Client: My target is an HNH endonuclease from Bacillota: MENPLHGETTEYNDNRVSLYVGQNGKCSITGEQLQISNMETHHKVSRKDGGKDEYKNLTLIILDIHKLIHAVTEEVVQKYMNKVRKFIDAKNLIKLNKLRNLVGNCELYID

My starting antibody Fv, numbered sequentially along each chain, is: VH: QVQLQQSGADLVRPGASVKLSCTASGFTITLYAIHWVKQRPEQGLEWIGRIKAGTGKTKYAPKFQDKATLTADTSSNTAYLQLSSLTSEDTAVYYCGRLRNEPSWGQGTTLTVSS VL: DIVMTQSQKLMSTSVGDRVSITCKASQIINDDLAWYQQKPGQSPKPLIYLASTRNTGVPDRFTGSGSGTDFTLTINNVQSDDLADYFCLQLYRIPRTFGAGTKLELK

Computed backbone of the complex, before any changes:
């Protein structure tokens, strides 16, 4: 996990390591094991909207959850929800919807 | 355990309206789409529509658009199906349910429309 | 509307047999297919969702397979308790649509 991203701040990279430890190496939404190939560091409040690299504004998630946070069309939502469907219960959906709200997207539901 | 409890059997006259209820336990309907299905022996299972209980937004099958009204009351954790201008064609068993992951259906409500 | 066709309306079997019930969608629905069991006087009981994932409590002798347009519910080692109607349901597009059902009965 100790692979600093090129062009990012020391705070950002330090907080990535701390999040990994604090999340027990798991996606904060699904609880799935994070791997280098599928791990994303997500800003809860985007940098565009003034979000900073502090610990409380970052979370580690799998790529499919990152896609769901930003998905705006029914087809894209359906595609990525299908990929993670077995990991999305009401508890995890609430967490996902909090992240979606922070980036200005509508809440998702369990069909 | 996830459970959907439906209102009891009802006998109504043609031309009347009826409101069938579906109360959830073991989950909060606010995060779910609740679906309604009609079953008659010779016509099988027909999807009526669904409601996103948290927002009240609905979708209906075209044949039910002028027959059915779906509502939800999140404070009582209950979804409702209202059927209007009843005819003998509305005699059926009506189910509510969650249809995707780990689906769960109610026990059904028998509606009889008879003069 | 997506039409779900179960070409086998009635199937006769014996206890211990392996049976396969088919369902065909009129267009690609990926894996958005569920299977249901219904006995006389009872509500439909969910068996399979996402084409192949068993509901909790469903015996592993029930298996679902297929994707796209062609789907199969296979019952291994049929028990007398398995004699029922079986329906498929597509969840890909609104309106949701059901197959007409396949009745499984004892020879």
């Amino acid at each position: 996990m100790e692979n600093p991203l090129h062009g990012e701040t020391t705070e950002y990279n330090d907080n990535r390591v701390s999040l990994y430890v604090g999340q027990n190496g798991k996606c904060s939404i699904t609880g799935e094991q994070l791997q280098i190939s599928n791990m994303e560091t997500h800003h809860k409040v985007s940098r565009k909207d003034g979000g900073k690299d502090e610990y409380k504004n970052l979370t580690l998630i799998i790529l499919d959850i990152h896609k769901l946070i930003h998905a705006v069309t029914e087809e894209v939502v359906q595609k990525y929800m299908n990929k993670v469907r077995k990991f999305i219960d009401a508890k995890n959906l609430i967490k996902l919807n909090k992240l979606r709200n922070l980036v200005g997207n509508c809440e998702l539901y369990i069909d | 355990q996830v459970q959907l409890q439906q209102s009891g059997a009802d006998l109504v006259r043609p031309g009347a309206s009826v409101k069938l209820s579906c109360t959830a336990s073991g989950f909060t309907i606010t995060l779910y789409a609740i679906h309604w299905v009609k079953q008659r022996p010779e016509q099988g299972l027909e999807w009526i529509g669904r409601i996103k209980a948290g927002t009240g937004k609905t979708k209906y099958a075209p044949k039910f658009q002028d027959k059915a009204t779906l509502t939800a009351d999140t404070s009582s954790n209950t979804a409702y199906l209202q059927l209007s201008s009843l005819t003998s064609e509305d005699t059926a068993v009506y189910y509510c349910g969650r249809l995707r992951n780990e689906p769960s259906w109610g026990q059904g409500t028998t509606l009889t429309v008879s003069s | 509307d997506i039409v779900m066709t179960q070409s086998q309306k009635l199937m006769s079997t014996s206890v211990g047999d392996r049976v396969s019930i088919t369902c065909k969608a009129s267009q690609i629905i990926n894996d958005d297919l569920a299977w249901y069991q219904q006995k006389p006087g009872q509500s439909p009981k969910p068996l399979i969702y996402l084409a192949s994932t068993r509901n909790t409590g469903v015996p592993d002798r029930f298996t679902g397979s297929g994707s796209g347009t062609d789907f199969t519910l296979t019952i291994n080692n049929v028990q007398s308790d398995d004699l029922a109607d079986y329906f498929c349901l597509q969840l890909y597009r609104i309106p949701r649509t059901f197959g007409a059902g396949t009745k499984l009965e004892l020879k």

Consultant: All the structures and binding outcomes here are computed, not measured.

Client: What does H:L99A/L:D32N do? H: and L: mark the antibody's heavy and light chains; unprefixed residues are the target's. H:L99 only grazes D111, and L:D32 hydrogen-bonds to Q78.

Consultant: It gives a large predicted loss, and the model cannot place the variant reliably. Shortening the leucine may loosen CDR-H3, or the light chain may miss its acid. The starting design stays the parent, the best so far, on which each variant builds.

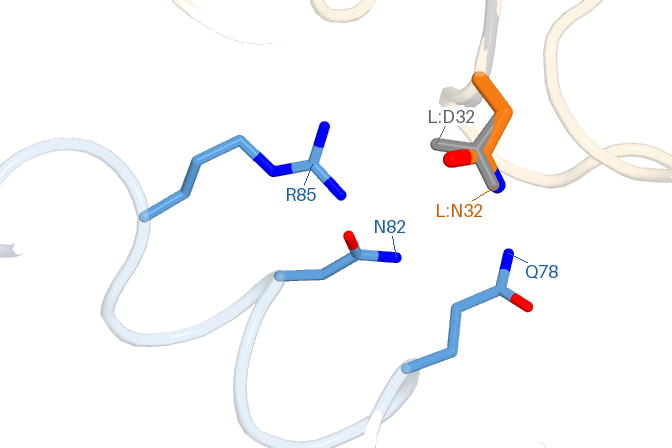
L:D32N near Q78, N82 and R85, with the old side chain gray, the new one orange and the target's residues blue. In every panel, a dashed line is a polar contact in that particular model; only those that persist from model to model count as bonds in the text.

Client: In CDR-L3, L:L91 brushes Q78 and L:R96 forms a salt bridge with D111. What about L:L91F/L:R96Y?

Consultant: That variant is far less likely to bind, by the model, and has no dependable pose. Two added rings may crowd the loop, and tyrosine offers the aspartate no positive charge.

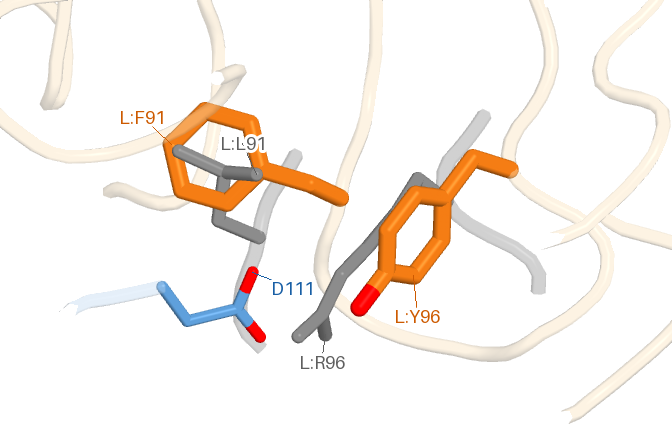
L:R96Y and L:L91F, shown with D111.

Client: And H:L31F/L:D32T? H:L31, in CDR-H1, rests on A90, L93 and I94 while its backbone bonds to that of I110. L:D32 has its bond to Q78.

Consultant: Predicted binding is sharply reduced, with no trustworthy placement. Phenylalanine may fit that hydrophobic helix face poorly, though this variant also gives up the light-chain acid.

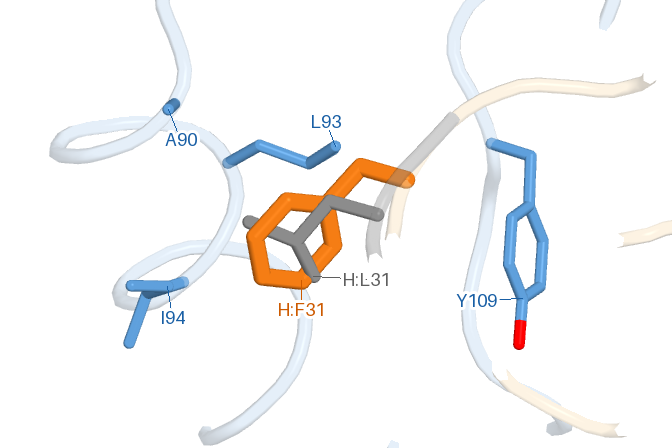
H:L31F beside A90, L93, I94 and Y109.

Client: How does H:K52Q/H:R100Q fare? H:K52 lies against Y109. H:R100 holds D111 through packing, a backbone bond and a salt bridge, but sits near the like-charged R85.

Consultant: Predicted binding is essentially unchanged, so the parent stays. H:Q52 still meets Y109, while H:Q100 makes no lasting contact. The pose shifts, pulling H:N101 and L:L50 off their packing on R85 and breaking the L:D32 bond to Q78. Relief from repulsion may offset those losses.

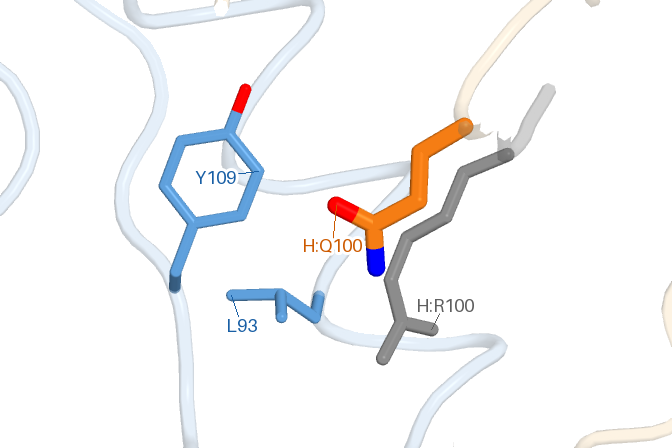
H:R100Q, shown with L93 and Y109.

Client: What about H:L31G/H:Y32D? The leucine covers A90, L93 and I94, and the tyrosine leans on I110.

Consultant: The variant is predicted to bind much worse, and its position is uncertain. Glycine has no side chain and aspartate is short and charged, so CDR-H1 probably loses its hydrophobic grip.

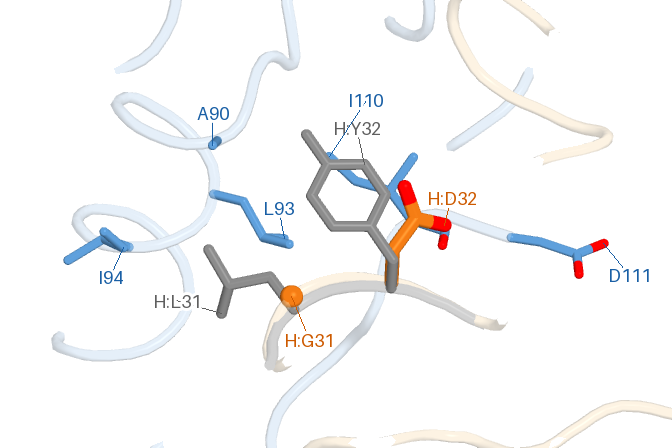
H:L31G and H:Y32D near A90, L93, I94, I110 and D111.

Client: H:A33 touches D111 and shares a backbone bond with I110, and H:K52 contacts Y109. What comes of H:A33H/H:K52Q?

Consultant: A predicted gain, making this the new parent. H:H33 keeps the backbone bond, packs against Y109 and D111, and hydrogen-bonds to D111. H:Q52 stays on Y109. Elsewhere, H:L99 gains a backbone bond to D111, and H:R100 no longer crowds R85. A ring that both packs and bonds plausibly suits this aromatic and acidic spot, though neither swap appears alone.

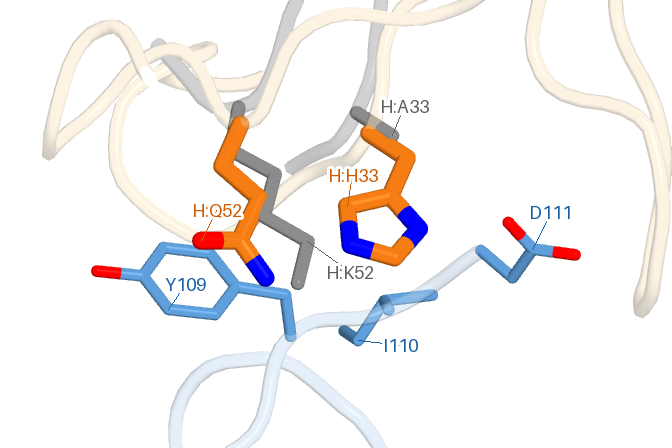
H:A33H and H:K52Q beside Y109, I110 and D111.

Client: Does H:G54I/L:I94H change anything? H:G54, in CDR-H2, hardly reaches Y109, and L:I94 hardly reaches E74.

Consultant: Predicted binding stays level, and neither swap is kept. H:I54 packs against Y109 and L:H94 hydrogen-bonds to E74, so here added contacts bring no clear predicted benefit.

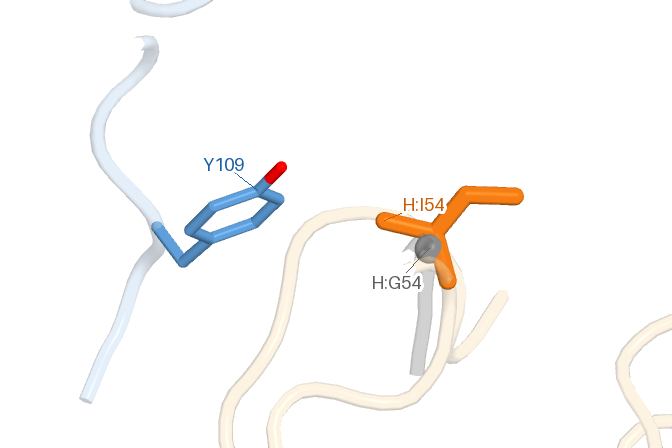
H:G54I next to Y109.

Client: And H:T30S/H:Y32R? H:T30 skims Y109, while H:Y32 packs against I110.

Consultant: By the model, binding is far less likely, and no convincing pose emerges. Serine is a small change at a marginal contact, so I suspect the charged arginine replacing a ring beside I110, but the pair leaves that open.

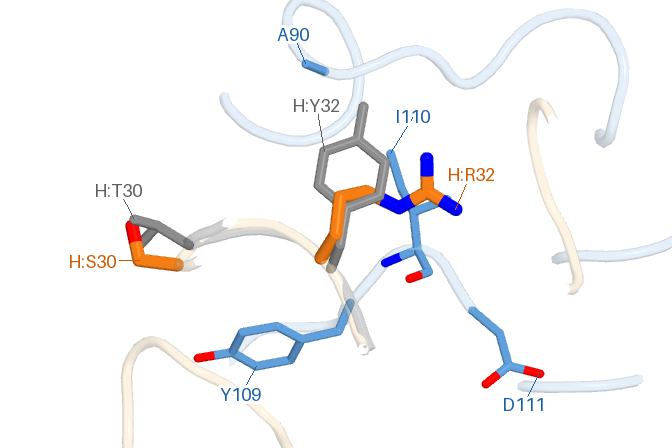
H:Y32R and H:T30S near A90, Y109, I110 and D111.

Client: What happens with H:Y32E/H:H33R? H:Y32 sits on I110, and H:H33 engages Y109, the I110 backbone and D111.

Consultant: The predicted loss is large, with no reliable complex. Arginine could in principle pair with D111, but two flexible, charged side chains probably cannot reproduce the packing of two rings.

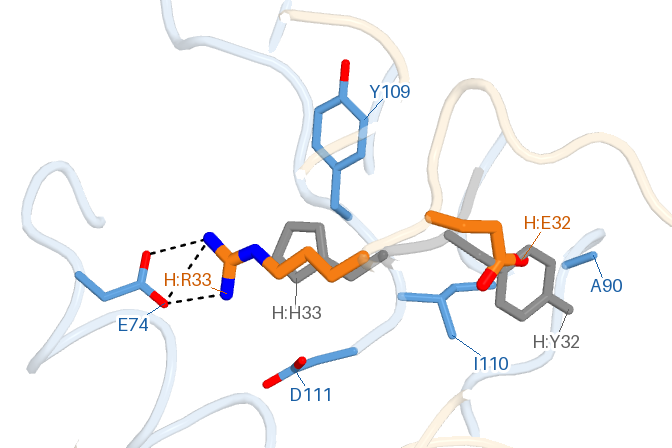
H:H33R and H:Y32E, shown with E74, A90, Y109, I110 and D111.

Client: H:L31 spans A90, L93 and I94, and L:L50, in CDR-L2, lies along R85. How about H:L31I/L:L50G?

Consultant: It is predicted to bind worse. H:I31 retains A90, L93 and the backbone bond to I110 but misses I94, and L:G50 scarcely meets R85. H:H35 gains a bond to the D111 backbone, while H:R100 and L:D32 lose their bonds to Q78. Leucine's shape may matter at either position, since even its isomer covers less of the helix.

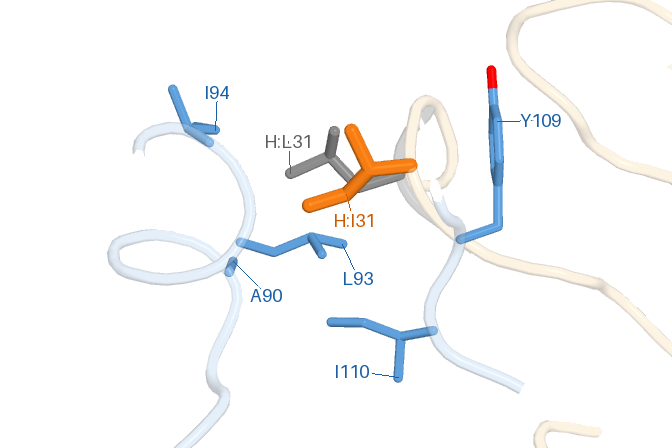
H:L31I beside A90, L93, I94, Y109 and I110.

Client: What of H:Y32P/L:L50Y, where the old residues pack against I110 and R85, respectively?

Consultant: Predicted binding falls steeply, and the model finds no secure placement. Proline removes the aromatic ring and constrains the CDR-H1 backbone between two residues that bond to I110. The light-chain tyrosine may contribute too.

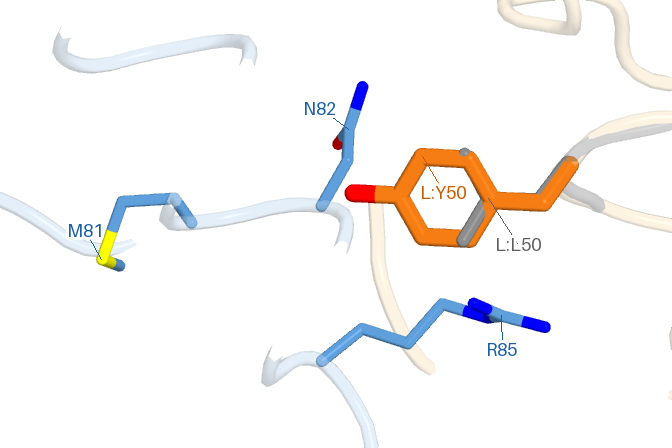
L:L50Y near M81, N82 and R85.

Client: In the parent, H:R100 hydrogen-bonds to Q78 and N82, packs on Q78 and D111, and has backbone and salt-bridge links to D111. L:I94 grazes E74. What does H:R100N/L:I94H do?

Consultant: Predicted binding is improved, and both swaps go into the parent. H:N100 gives up the salt bridge and the bonds to Q78 and N82 but keeps its backbone bond to D111. It hydrogen-bonds to R85 and nestles against R85, I110 and D111. L:H94 only brushes E74. A compact, neutral amide may sit more comfortably between the target's opposite charges, although the credit belongs to the pair.

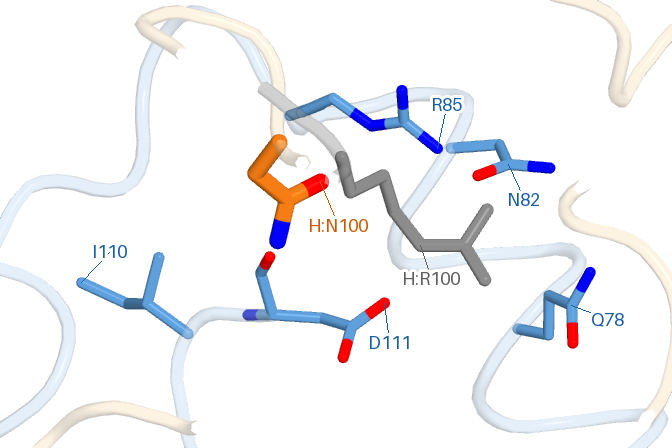
H:R100N among Q78, N82, R85, I110 and D111.

Client: And H:N101S/L:Y49K? H:N101 packs against R85 and bonds to its backbone, and the framework residue L:Y49 also rests on R85.

Consultant: This one is less likely to bind, by the model. H:S101 only skims R85, I110 and D111, and L:K49 has no stable contact. New H:T55 packing on Y109 and an H:N100 bond to D111 do not compensate. Serine may be too short, and lysine may be repelled by R85 and K86.

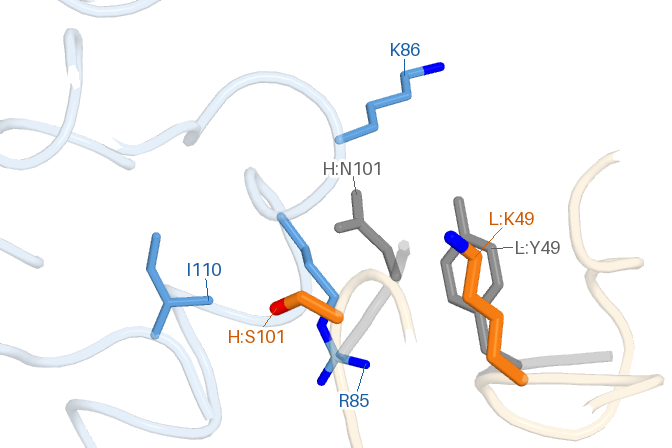
H:N101S and L:Y49K near R85, K86 and I110.

Client: What about H:H33K/H:Q52W? Both old residues touch Y109, and the histidine also bonds to I110 and D111.

Consultant: A large predicted loss, without a credible pose. As with arginine, a long cation may be a poor substitute for the histidine ring, and tryptophan may overfill the space by Y109.

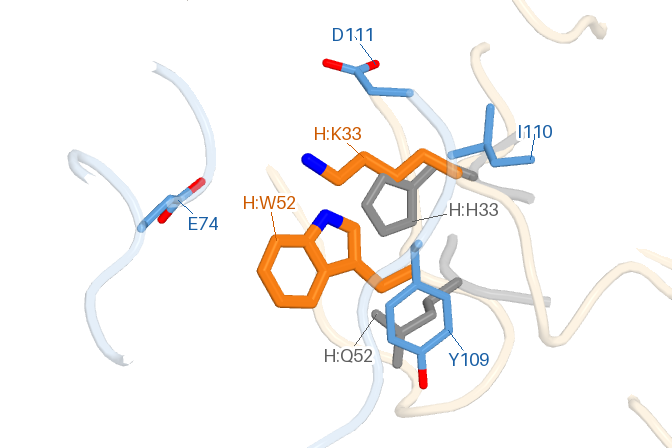
H:H33K and H:Q52W, shown with E74, Y109, I110 and D111.

Client: H:G54 is just within reach of Y109, and H:N101 holds R85 by packing and a bond to its backbone. How does H:G54I/H:N101D do?

Consultant: It is predicted to bind better and becomes the parent. H:I54 packs on Y109, joined by H:T55. H:D101 leaves R85 to lie against D89 and I110 and hydrogen-bond to the A90 backbone. H:H35 now packs on D111 and L:D32 on N82, while L:D32 and L:L91 lose bonds to Q78 and L:L50 loses its packing on N82. Aspartate often accepts backbone hydrogen bonds at the start of a helix, which may help here, but the swaps' shares cannot be separated.

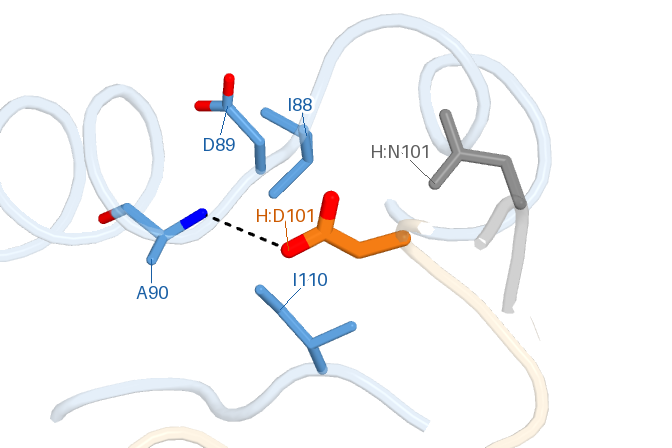
H:N101D beside I88, D89, A90 and I110.

Client: And H:T30A/L:R96K? The threonine brushes Y109, and the arginine makes its salt bridge with D111.

Consultant: Predicted binding is about the same, so the parent stands. H:A30 still grazes Y109, while L:K96 loses the bridge and just skims Q78. The bridge therefore looks dispensable in this parent, perhaps because the heavy chain already holds D111.

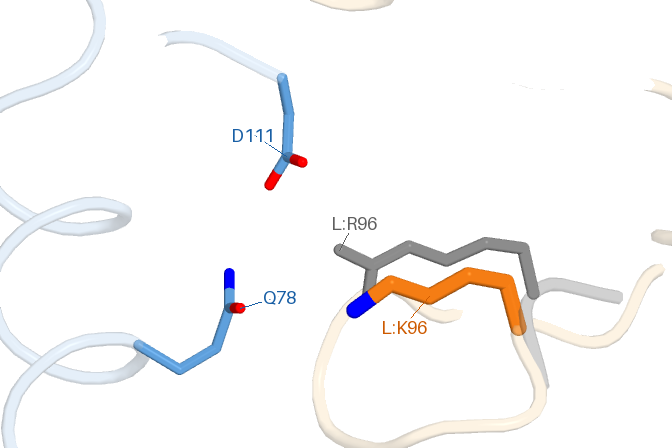
L:R96K, shown with Q78 and D111.

Client: What does H:T30L/H:D101H give? H:T30 has little contact with Y109, and H:D101 packs on D89 and I110 and bonds to the A90 backbone.

Consultant: Predicted binding is greatly reduced. H:L30 still only brushes Y109. H:H101 packs on R85 and I110 and makes a backbone bond with D111, abandoning D89 and A90. L:L50 regains N82 and L:L91 its bond to Q78, but the packing recently gained by H:H35, H:T55 and L:D32 disappears. Histidine may be too bulky for the aspartate's niche, though the leucine cannot be cleared.

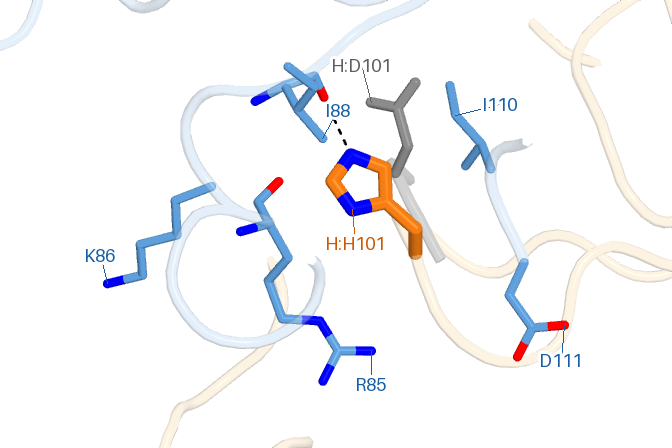
H:D101H near R85, K86, I88, I110 and D111.

Client: L:L50 lies against R85 and K86, and L:L91 lightly touches Q78, N82 and R85. What about L:L50F/L:L91Q?

Consultant: There is no clear predicted gain or loss, and the parent is retained. L:F50 packs on K86 without R85, and L:Q91 grazes N82 and R85. This edge of the interface seems to tolerate some substitution.

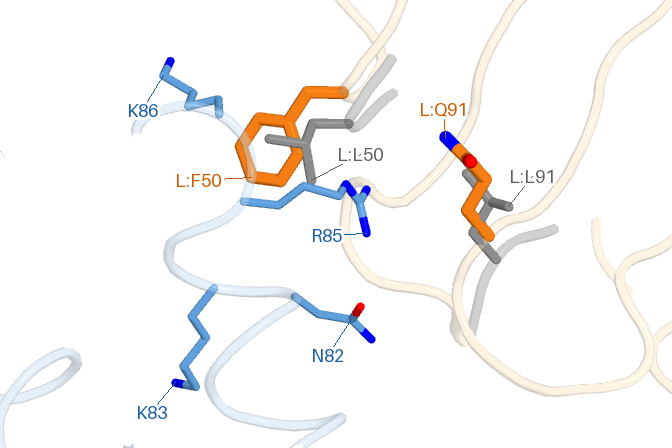
L:L50F and L:L91Q beside N82, K83, R85 and K86.

Client: Which design is best overall?

Consultant: The one carrying H:A33H/H:K52Q/H:G54I/H:R100N/H:N101D/L:I94H. It is predicted to bind far better than the start, with moderate confidence in its modelled interface. Its sequence is: VH: QVQLQQSGADLVRPGASVKLSCTASGFTITLYHIHWVKQRPEQGLEWIGRIQAITGKTKYAPKFQDKATLTADTSSNTAYLQLSSLTSEDTAVYYCGRLNDEPSWGQGTTLTVSS VL: DIVMTQSQKLMSTSVGDRVSITCKASQIINDDLAWYQQKPGQSPKPLIYLASTRNTGVPDRFTGSGSGTDFTLTINNVQSDDLADYFCLQLYRHPRTFGAGTKLELK

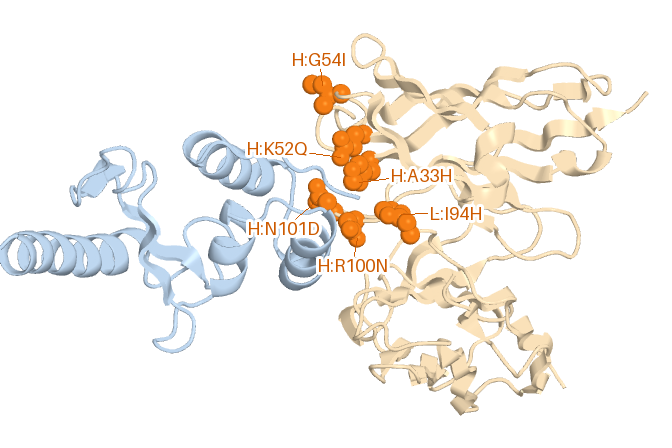
The whole final complex, with the target pale blue, the binder pale orange and side chains that differ from the start as orange spheres.

Client: So what does this target want from a binder?

Consultant: The predictions favor a heavy-chain grip on Y109, I110 and D111, the end of the target sequence. H:L31, H:H33, H:L99 and H:N100 bond backbone to backbone with that stretch. Histidines at H:33 and H:35 hydrogen-bond to D111, and H:Q52, H:I54 and H:T55 pack around Y109. Leucine at H:31 suits the hydrophobic A90, L93 and I94, and tyrosine at H:32 suits I110. In CDR-H3, the favored design has compact polar residues: asparagine at H:100 and aspartate at H:101, reaching the A90 backbone.

Around that core, L:Y49 and L:L50 cover K86 and R85, L:D32 bonds to N82, and H:K59 pairs with E74. L:R96 pairs with D111, though lysine is tolerated there.

The predictions argue against charges or proline at H:32, long cations at H:33, histidine at H:101 and replacing H:L31 or L:D32. Each warning comes from paired swaps, so it applies most firmly to the combinations described.